Editing an antibody against UPF0235 protein KN64_06720

The starting design is an antibody Fv that sits mainly on loops of its target, UPF0235 protein KN64_06720 from Sulfurovaceae, and reaches onto its strands. All structures and binding outcomes here come from computation, and none has been measured.

Target sequence: MFYSIEQENVTIFIKTQPMASKNEWCGCYGASAIKVRVSAPAVEGSANKELIVFIAKSFKVPKSSVMIESGKSSKLKKVTFPLSEKFQAFVKEMNNGECV

Starting design: VH: DVQLQESGPSLVKPSQTLSLTCSVTGDSISSRFWSWIRKFPGNRLEYMGYVFSDGSAYYNPSLKSRISITRDTSKNQYYLDLNSVTTEDTATYYCANGDGAYWGQGTLVTVSA VL: DIVLTQSPATLSVTPGNSVSLSCRASQSVYENLHWYQQKSHESPRLLIKYATERLSGIPSRFSGSGSGTDFTLSINSVETEDFGMYFCQQVSYSPVTFGGGTKLEIK

Structure prediction before any mutation:
Amino acid sequence: MFYSIEQENVTIFIKTQPMASKNEWCGCYGASAIKVRVSAPAVEGSANKELIVFIAKSFKVPKSSVMIESGKSSKLKKVTFPLSEKFQAFVKEMNNGECV
Amino acid sequence: DVQLQESGPSLVKPSQTLSLTCSVTGDSISSRFWSWIRKFPGNRLEYMGYVFSDGSAYYNPSLKSRISITRDTSKNQYYLDLNSVTTEDTATYYCANGDGAYWGQGTLVTVSA
Amino acid sequence: DIVLTQSPATLSVTPGNSVSLSCRASQSVYENLHWYQQKSHESPRLLIKYATERLSGIPSRFSGSGSGTDFTLSINSVETEDFGMYFCQQVSYSPVTFGGGTKLEIK
């Protein structure tokens, strides 16, 4: 499971891949994370900024509400943002967040 | 179809500024990030830096304050300026999109007195 | 900086035979490694992205494998158009770095 929800707040575990042609959600990375390609240089400030924008756009949440809680200098990140209908639909399409 | 083409001088004197232009067709330069890469004699490749979709730029620390990468979205062009060149800056210079799928033809720049 | 060590430096092969090119990173780059081909007087051509993903239009005889620090580009049944330089590139960390290359040449 790559996410959890507590009190209408989403926690998601993300493996990032920089230098991509476009931002895109990829499948599971291992048992407990989701892989995301970001269209940004392999510079942690640039990649993190692009990731925050992509999450906000994907799930229709305010950019300022998307927080990288850990892993700012790592490819494996813990990120939080408010629960949204777009996120619930996304998870449903992604095998209810289960990684096999 | 995305195409990139480098233009600029082929010969630059030591201590001068090397200035190159990359002209992009088939895509807007504001929709992607774009890079400059160079290949030295002896087949060594070096990423020089990038310009990102918001206009910010990131540079290889080995080039520090000598390098500037800028863009003009109205002309769909981006630029390399490399200050205070030496003979060690002799290389083939490429522009490329950030993921490396599209490259210009390359331009050989010789730094010589 | 992440150092990518490619071996061998030169690989001589008879067309029709298969070869493997090695790229080793000085620390883990996860799967964030690309392979390029560069022929004389041409620009680099991206063959494989993210260790294993062949780009559209790249012949199926090219394949990539590995993760972490140890990566391989395999070419099954080398053809005459395959001769040239091959570079690996890591994209996990800045500065982005390239390997020193492997020259694939006719035996």

Numbering is sequential along each chain, without an antibody numbering scheme. Heavy-chain F33, Y50, F52 and Y58 cover target M19 and the loop around target P41, while heavy-chain D99 rests on target A20 and S21. The light chain also packs on target M19 and makes polar contacts with target K15, Q17 and R37. Each mutant is compared with the incumbent, the best design so far.

What does heavy-chain F to R at position 52 do? The mutant is predicted to bind far more weakly. In CDR-H2, F52 packs on target A40, P41 and E50, whereas arginine yields no reliable pose. A charge probably suits the nonpolar alanine and proline poorly, even with a glutamate nearby.

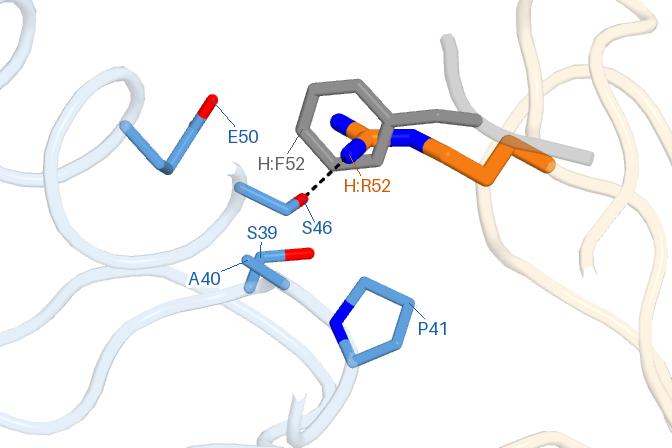
Heavy-chain F to R at position 52 near target A40, P41 and E50, with the old side chain gray, the new one orange and target residues blue. Throughout, dashed lines are the polar contacts of just the one model drawn; only those that persist from model to model count as bonds in the text.

How does light-chain N to Y at position 32 fare? The predicted effect is negative. This CDR-L1 asparagine hydrogen-bonds to target Q17. Tyrosine instead packs on target K15, Q17, P18 and K75 and bonds to the target T16 backbone, while heavy-chain F52 loses target A40. Despite the wider contact, the ring may be too bulky for this polar spot.

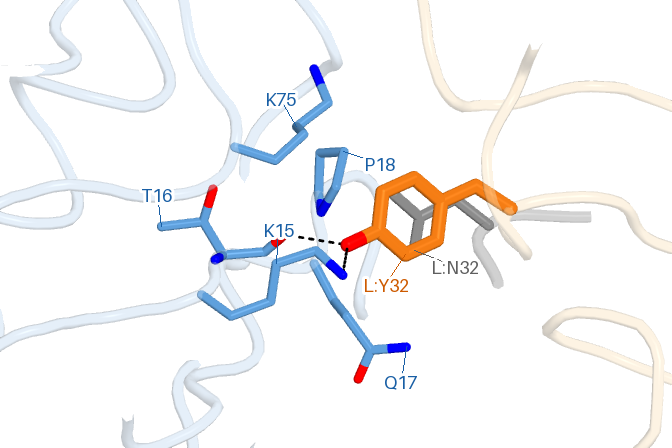
Light-chain N to Y at position 32, with target K15, T16, Q17, P18 and K75.

What about light-chain Y to N at position 50? The modelled interface deteriorates sharply, and no dependable pose emerges. The CDR-L2 tyrosine packs on target Q17 and R37 and hydrogen-bonds to the target P18 backbone. Asparagine likely lacks the surface and reach to do both jobs.

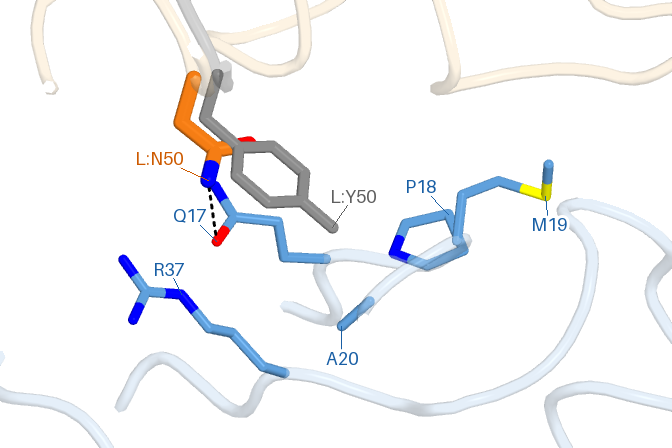
Light-chain Y to N at position 50, with target Q17, P18 and R37.

And heavy-chain Y to F at position 50? This edit is predicted to be neutral, so the incumbent stays. The CDR-H2 ring keeps its packing on target P41 but loses target M19, suggesting that the hydroxyl contributes little.

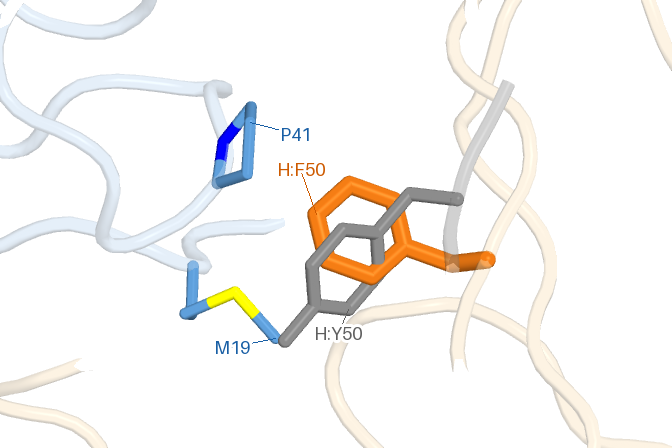
Heavy-chain Y to F at position 50, with target M19 and P41.

What follows from light-chain Y to L at position 93? Predicted binding is about the same, and the edit is not kept. The CDR-L3 tyrosine only grazes target A42 and K75, and leucine just brushes A42, so there is apparently little to lose.

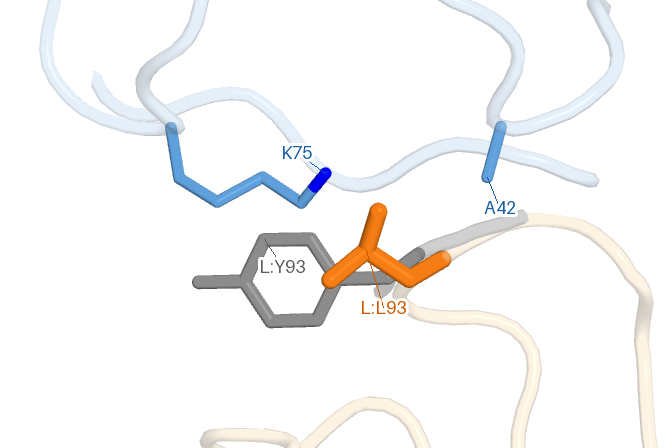
Light-chain Y to L at position 93, with target A42 and K75.

How does heavy-chain Y to Q at position 58 turn out? It is expected to hurt. The CDR-H2 tyrosine packs on target P41 and V43, but glutamine hardly reaches V43, and light-chain S94 loses a hydrogen bond to the target A42 backbone. A broad ring probably covers this nonpolar loop better.

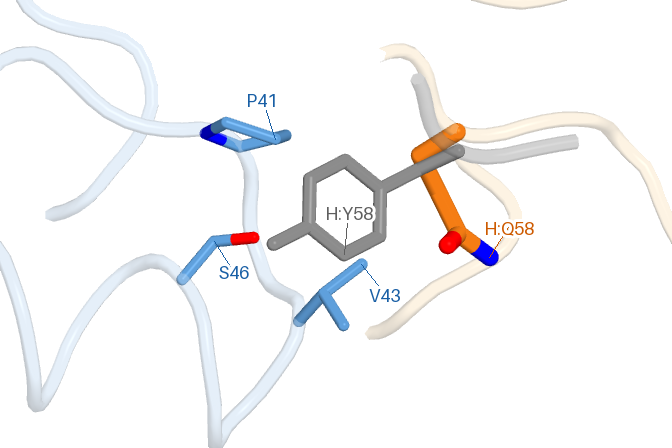
Heavy-chain Y to Q at position 58, with target P41 and V43.

What happens with light-chain E to N at position 31? The edit is predicted to be deleterious and leaves the pose uncertain. In CDR-L1, E31 forms a salt bridge with target K15, which uncharged asparagine cannot do. The lysine may need an acidic partner in this loop.

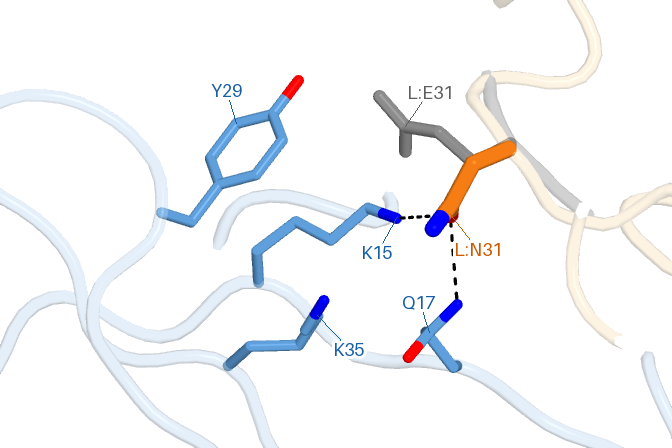
Light-chain E to N at position 31, with target K15, Q17 and Y29.

What is the effect of heavy-chain D to K at position 99? The predicted effect is strongly negative, with no trustworthy pose. The CDR-H3 aspartate lies against target A20 and S21. Lysine is both longer and oppositely charged, and these contacts do not reveal which matters.

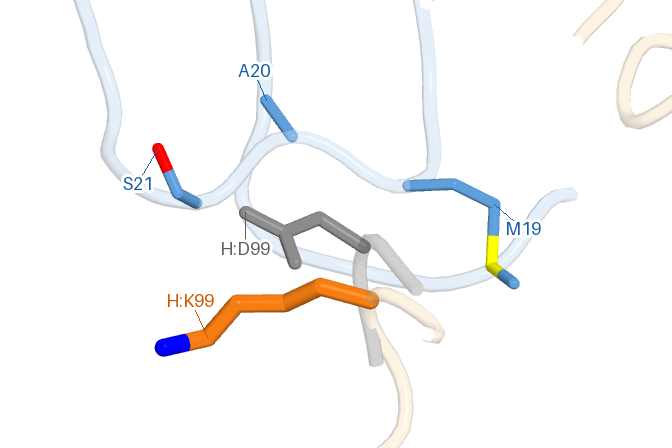
Heavy-chain D to K at position 99, with target M19, A20 and S21.

Where does light-chain V to M at position 91 lead? This mutant is predicted to bind more weakly. Both side chains pack on target M19 from CDR-L3, but the neighbors rearrange. Light-chain N32 trades its hydrogen bond with target Q17 for one with the target P18 backbone, which light-chain Y50 releases. The longer side chain may be crowding the site.

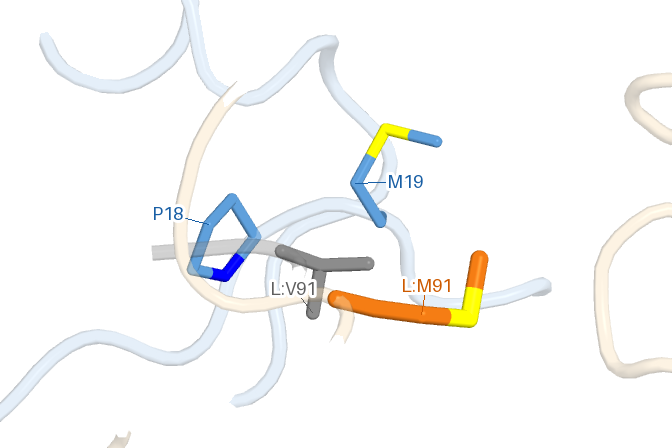
Light-chain V to M at position 91, with target P18 and M19.

How about light-chain E to W at position 53? The modelled interface deteriorates. The CDR-L2 glutamate forms a salt bridge with target R37, while tryptophan only packs against it. Light-chain K49 no longer sits near that like-charged arginine, but the relief seems not to repay the lost bridge.

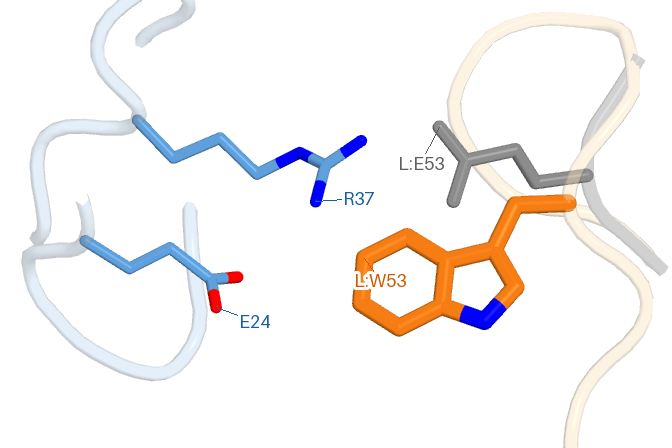
Light-chain E to W at position 53, with target R37.

What does light-chain N to D at position 32 bring? It is predicted to be beneficial, and this mutant becomes the incumbent. Aspartate keeps the hydrogen bond to target Q17 and adds a salt bridge with target K15. Light-chain E31 gives up that lysine and hydrogen-bonds to target Y29, while light-chain Y30 and Y93 gain packing on target L76 and K75, respectively. Adding charge without bulk plausibly explains the gain.

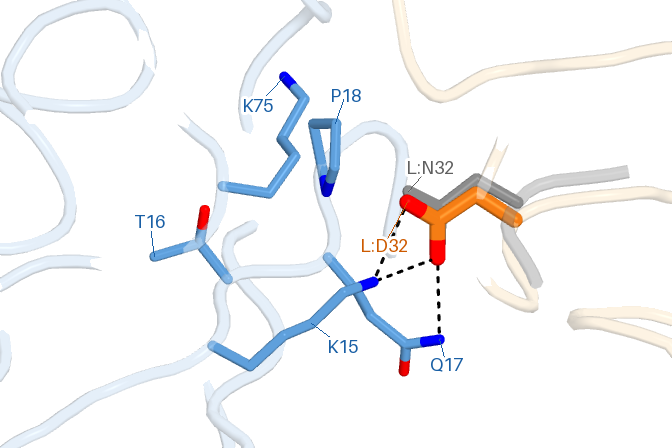
Light-chain N to D at position 32, with target K15 and Q17.

What then of light-chain D to G at position 32? It is expected to hurt, so D32 stays. Glycine makes no steady contact, losing both target K15 and Q17. Light-chain E31 returns to K15 and leaves target Y29, and light-chain Y30 loses target L76. The bridge from position 31 seems an incomplete substitute.

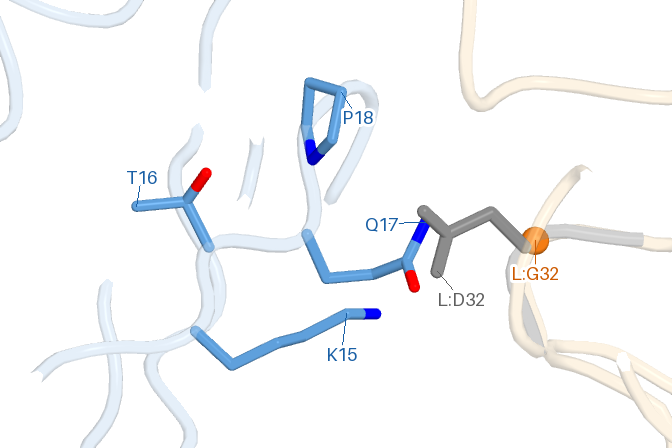
Light-chain D to G at position 32, with target K15 and Q17.

How does heavy-chain Y to L at position 58 compare? The predicted effect is negative. Leucine packs on target V43, as the incumbent's tyrosine does, but heavy-chain Y50 loses target M19 and light-chain S94 again loses a bond to the target A42 backbone. Taken with the glutamine mutant, this suggests that the ring's shape matters beyond being nonpolar.

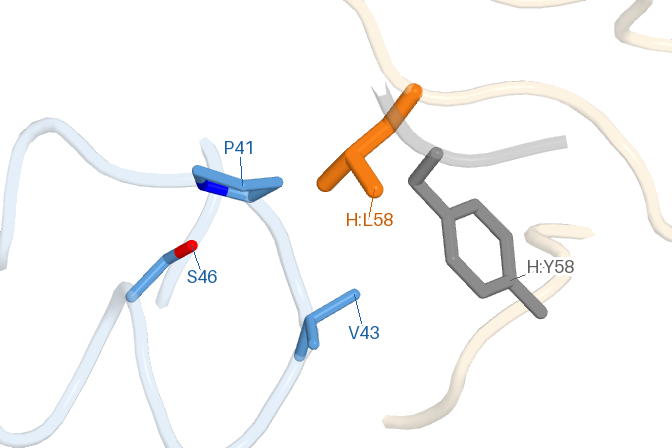
Heavy-chain Y to L at position 58, with target P41, V43 and S46.

What comes of light-chain E to D at position 53? The prediction is essentially unchanged, and E53 is retained. The shorter acid still forms the salt bridge with target R37, so charge appears to matter more than length.

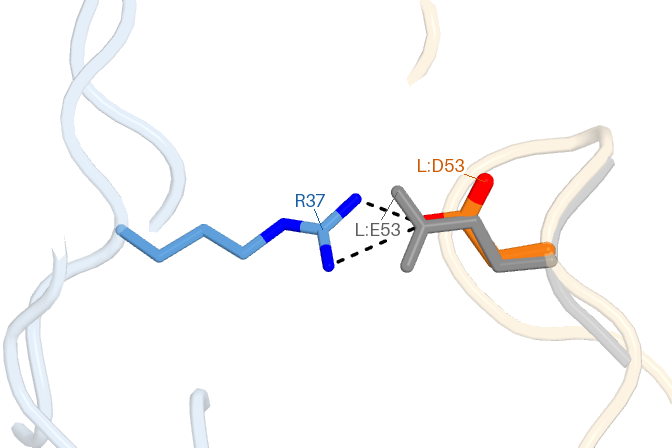
Light-chain E to D at position 53, with target R37.

What results from heavy-chain F to M at position 52? The mutant is predicted to bind more tightly and becomes the incumbent. Methionine packs on target P41, as phenylalanine does. Heavy-chain Y58 gains packing on target S46, and light-chain S94 gains target V43 while losing a bond to the target A42 backbone. A flexible side chain that, unlike arginine, is nonpolar may let its neighbors settle, though the direct contact does not explain the gain.

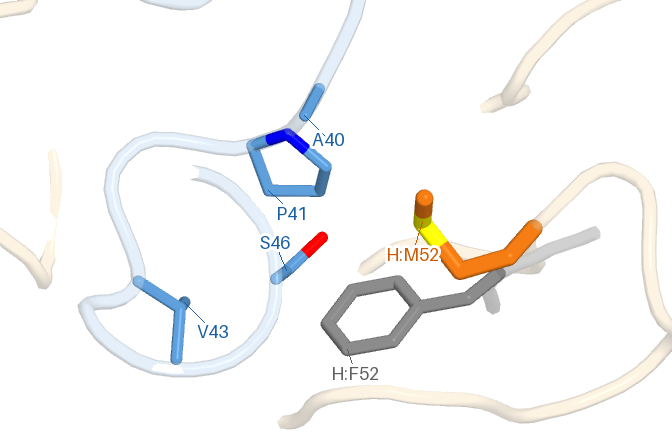
Heavy-chain F to M at position 52, with target P41, V43 and S46.

What does light-chain S to L at position 92 do? It is predicted to be neutral and is not carried forward. This CDR-L3 position bonds to target K75 through its backbone, which leucine preserves. Leucine adds packing on K75 as light-chain Y30 loses its own, perhaps an even trade.

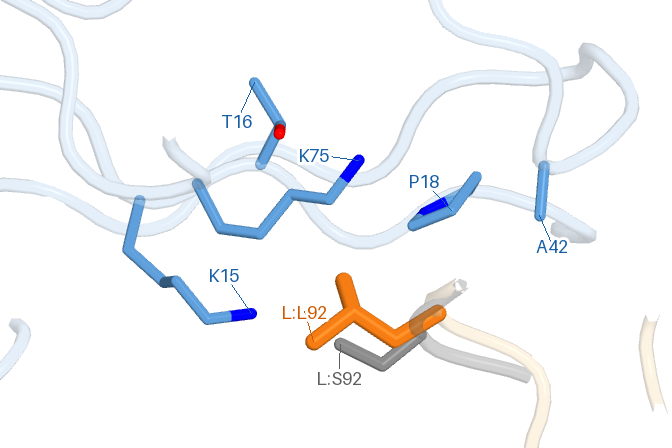
Light-chain S to L at position 92, with target K75.

The best design combines light-chain N to D at position 32 with heavy-chain F to M at position 52. It is predicted to bind far more tightly than the start, with moderate confidence in the modelled interface.

Final design: VH: DVQLQESGPSLVKPSQTLSLTCSVTGDSISSRFWSWIRKFPGNRLEYMGYVMSDGSAYYNPSLKSRISITRDTSKNQYYLDLNSVTTEDTATYYCANGDGAYWGQGTLVTVSA VL: DIVLTQSPATLSVTPGNSVSLSCRASQSVYEDLHWYQQKSHESPRLLIKYATERLSGIPSRFSGSGSGTDFTLSINSVETEDFGMYFCQQVSYSPVTFGGGTKLEIK

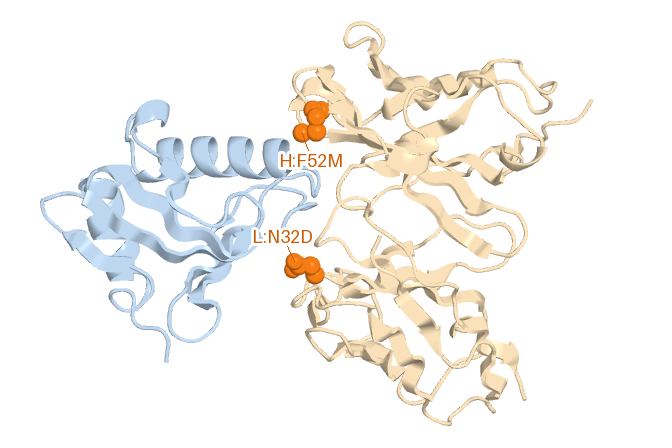
The whole final complex, with the target pale blue, the binder pale orange and side chains that differ from the start as orange spheres.

For this target, the predictions favor acids facing its basic residues: aspartate at light-chain 32 for target K15 and Q17, and glutamate or aspartate at light-chain 53 for target R37. They also favor keeping light-chain E31 and heavy-chain D99, and tyrosine at light-chain 50 to span target Q17, P18 and R37.

Around target M19, P41 and V43, they favor nonpolar packing of the proper shape: compact valine at light-chain 91, either tyrosine or phenylalanine at heavy-chain 50, methionine at heavy-chain 52 and tyrosine at heavy-chain 58. Heavy-chain F33 and light-chain V96 also pack here but are untested, while light-chain 92 and 93 each tolerate leucine.

The largest predicted losses argue against positive charge at heavy-chain 52 or 99 and against shrinking the tyrosine at light-chain 50. The predictions also discourage bulky rings at light-chain 32 or 53, glycine at light-chain 32, a longer side chain at light-chain 91 and giving up the ring at heavy-chain 58.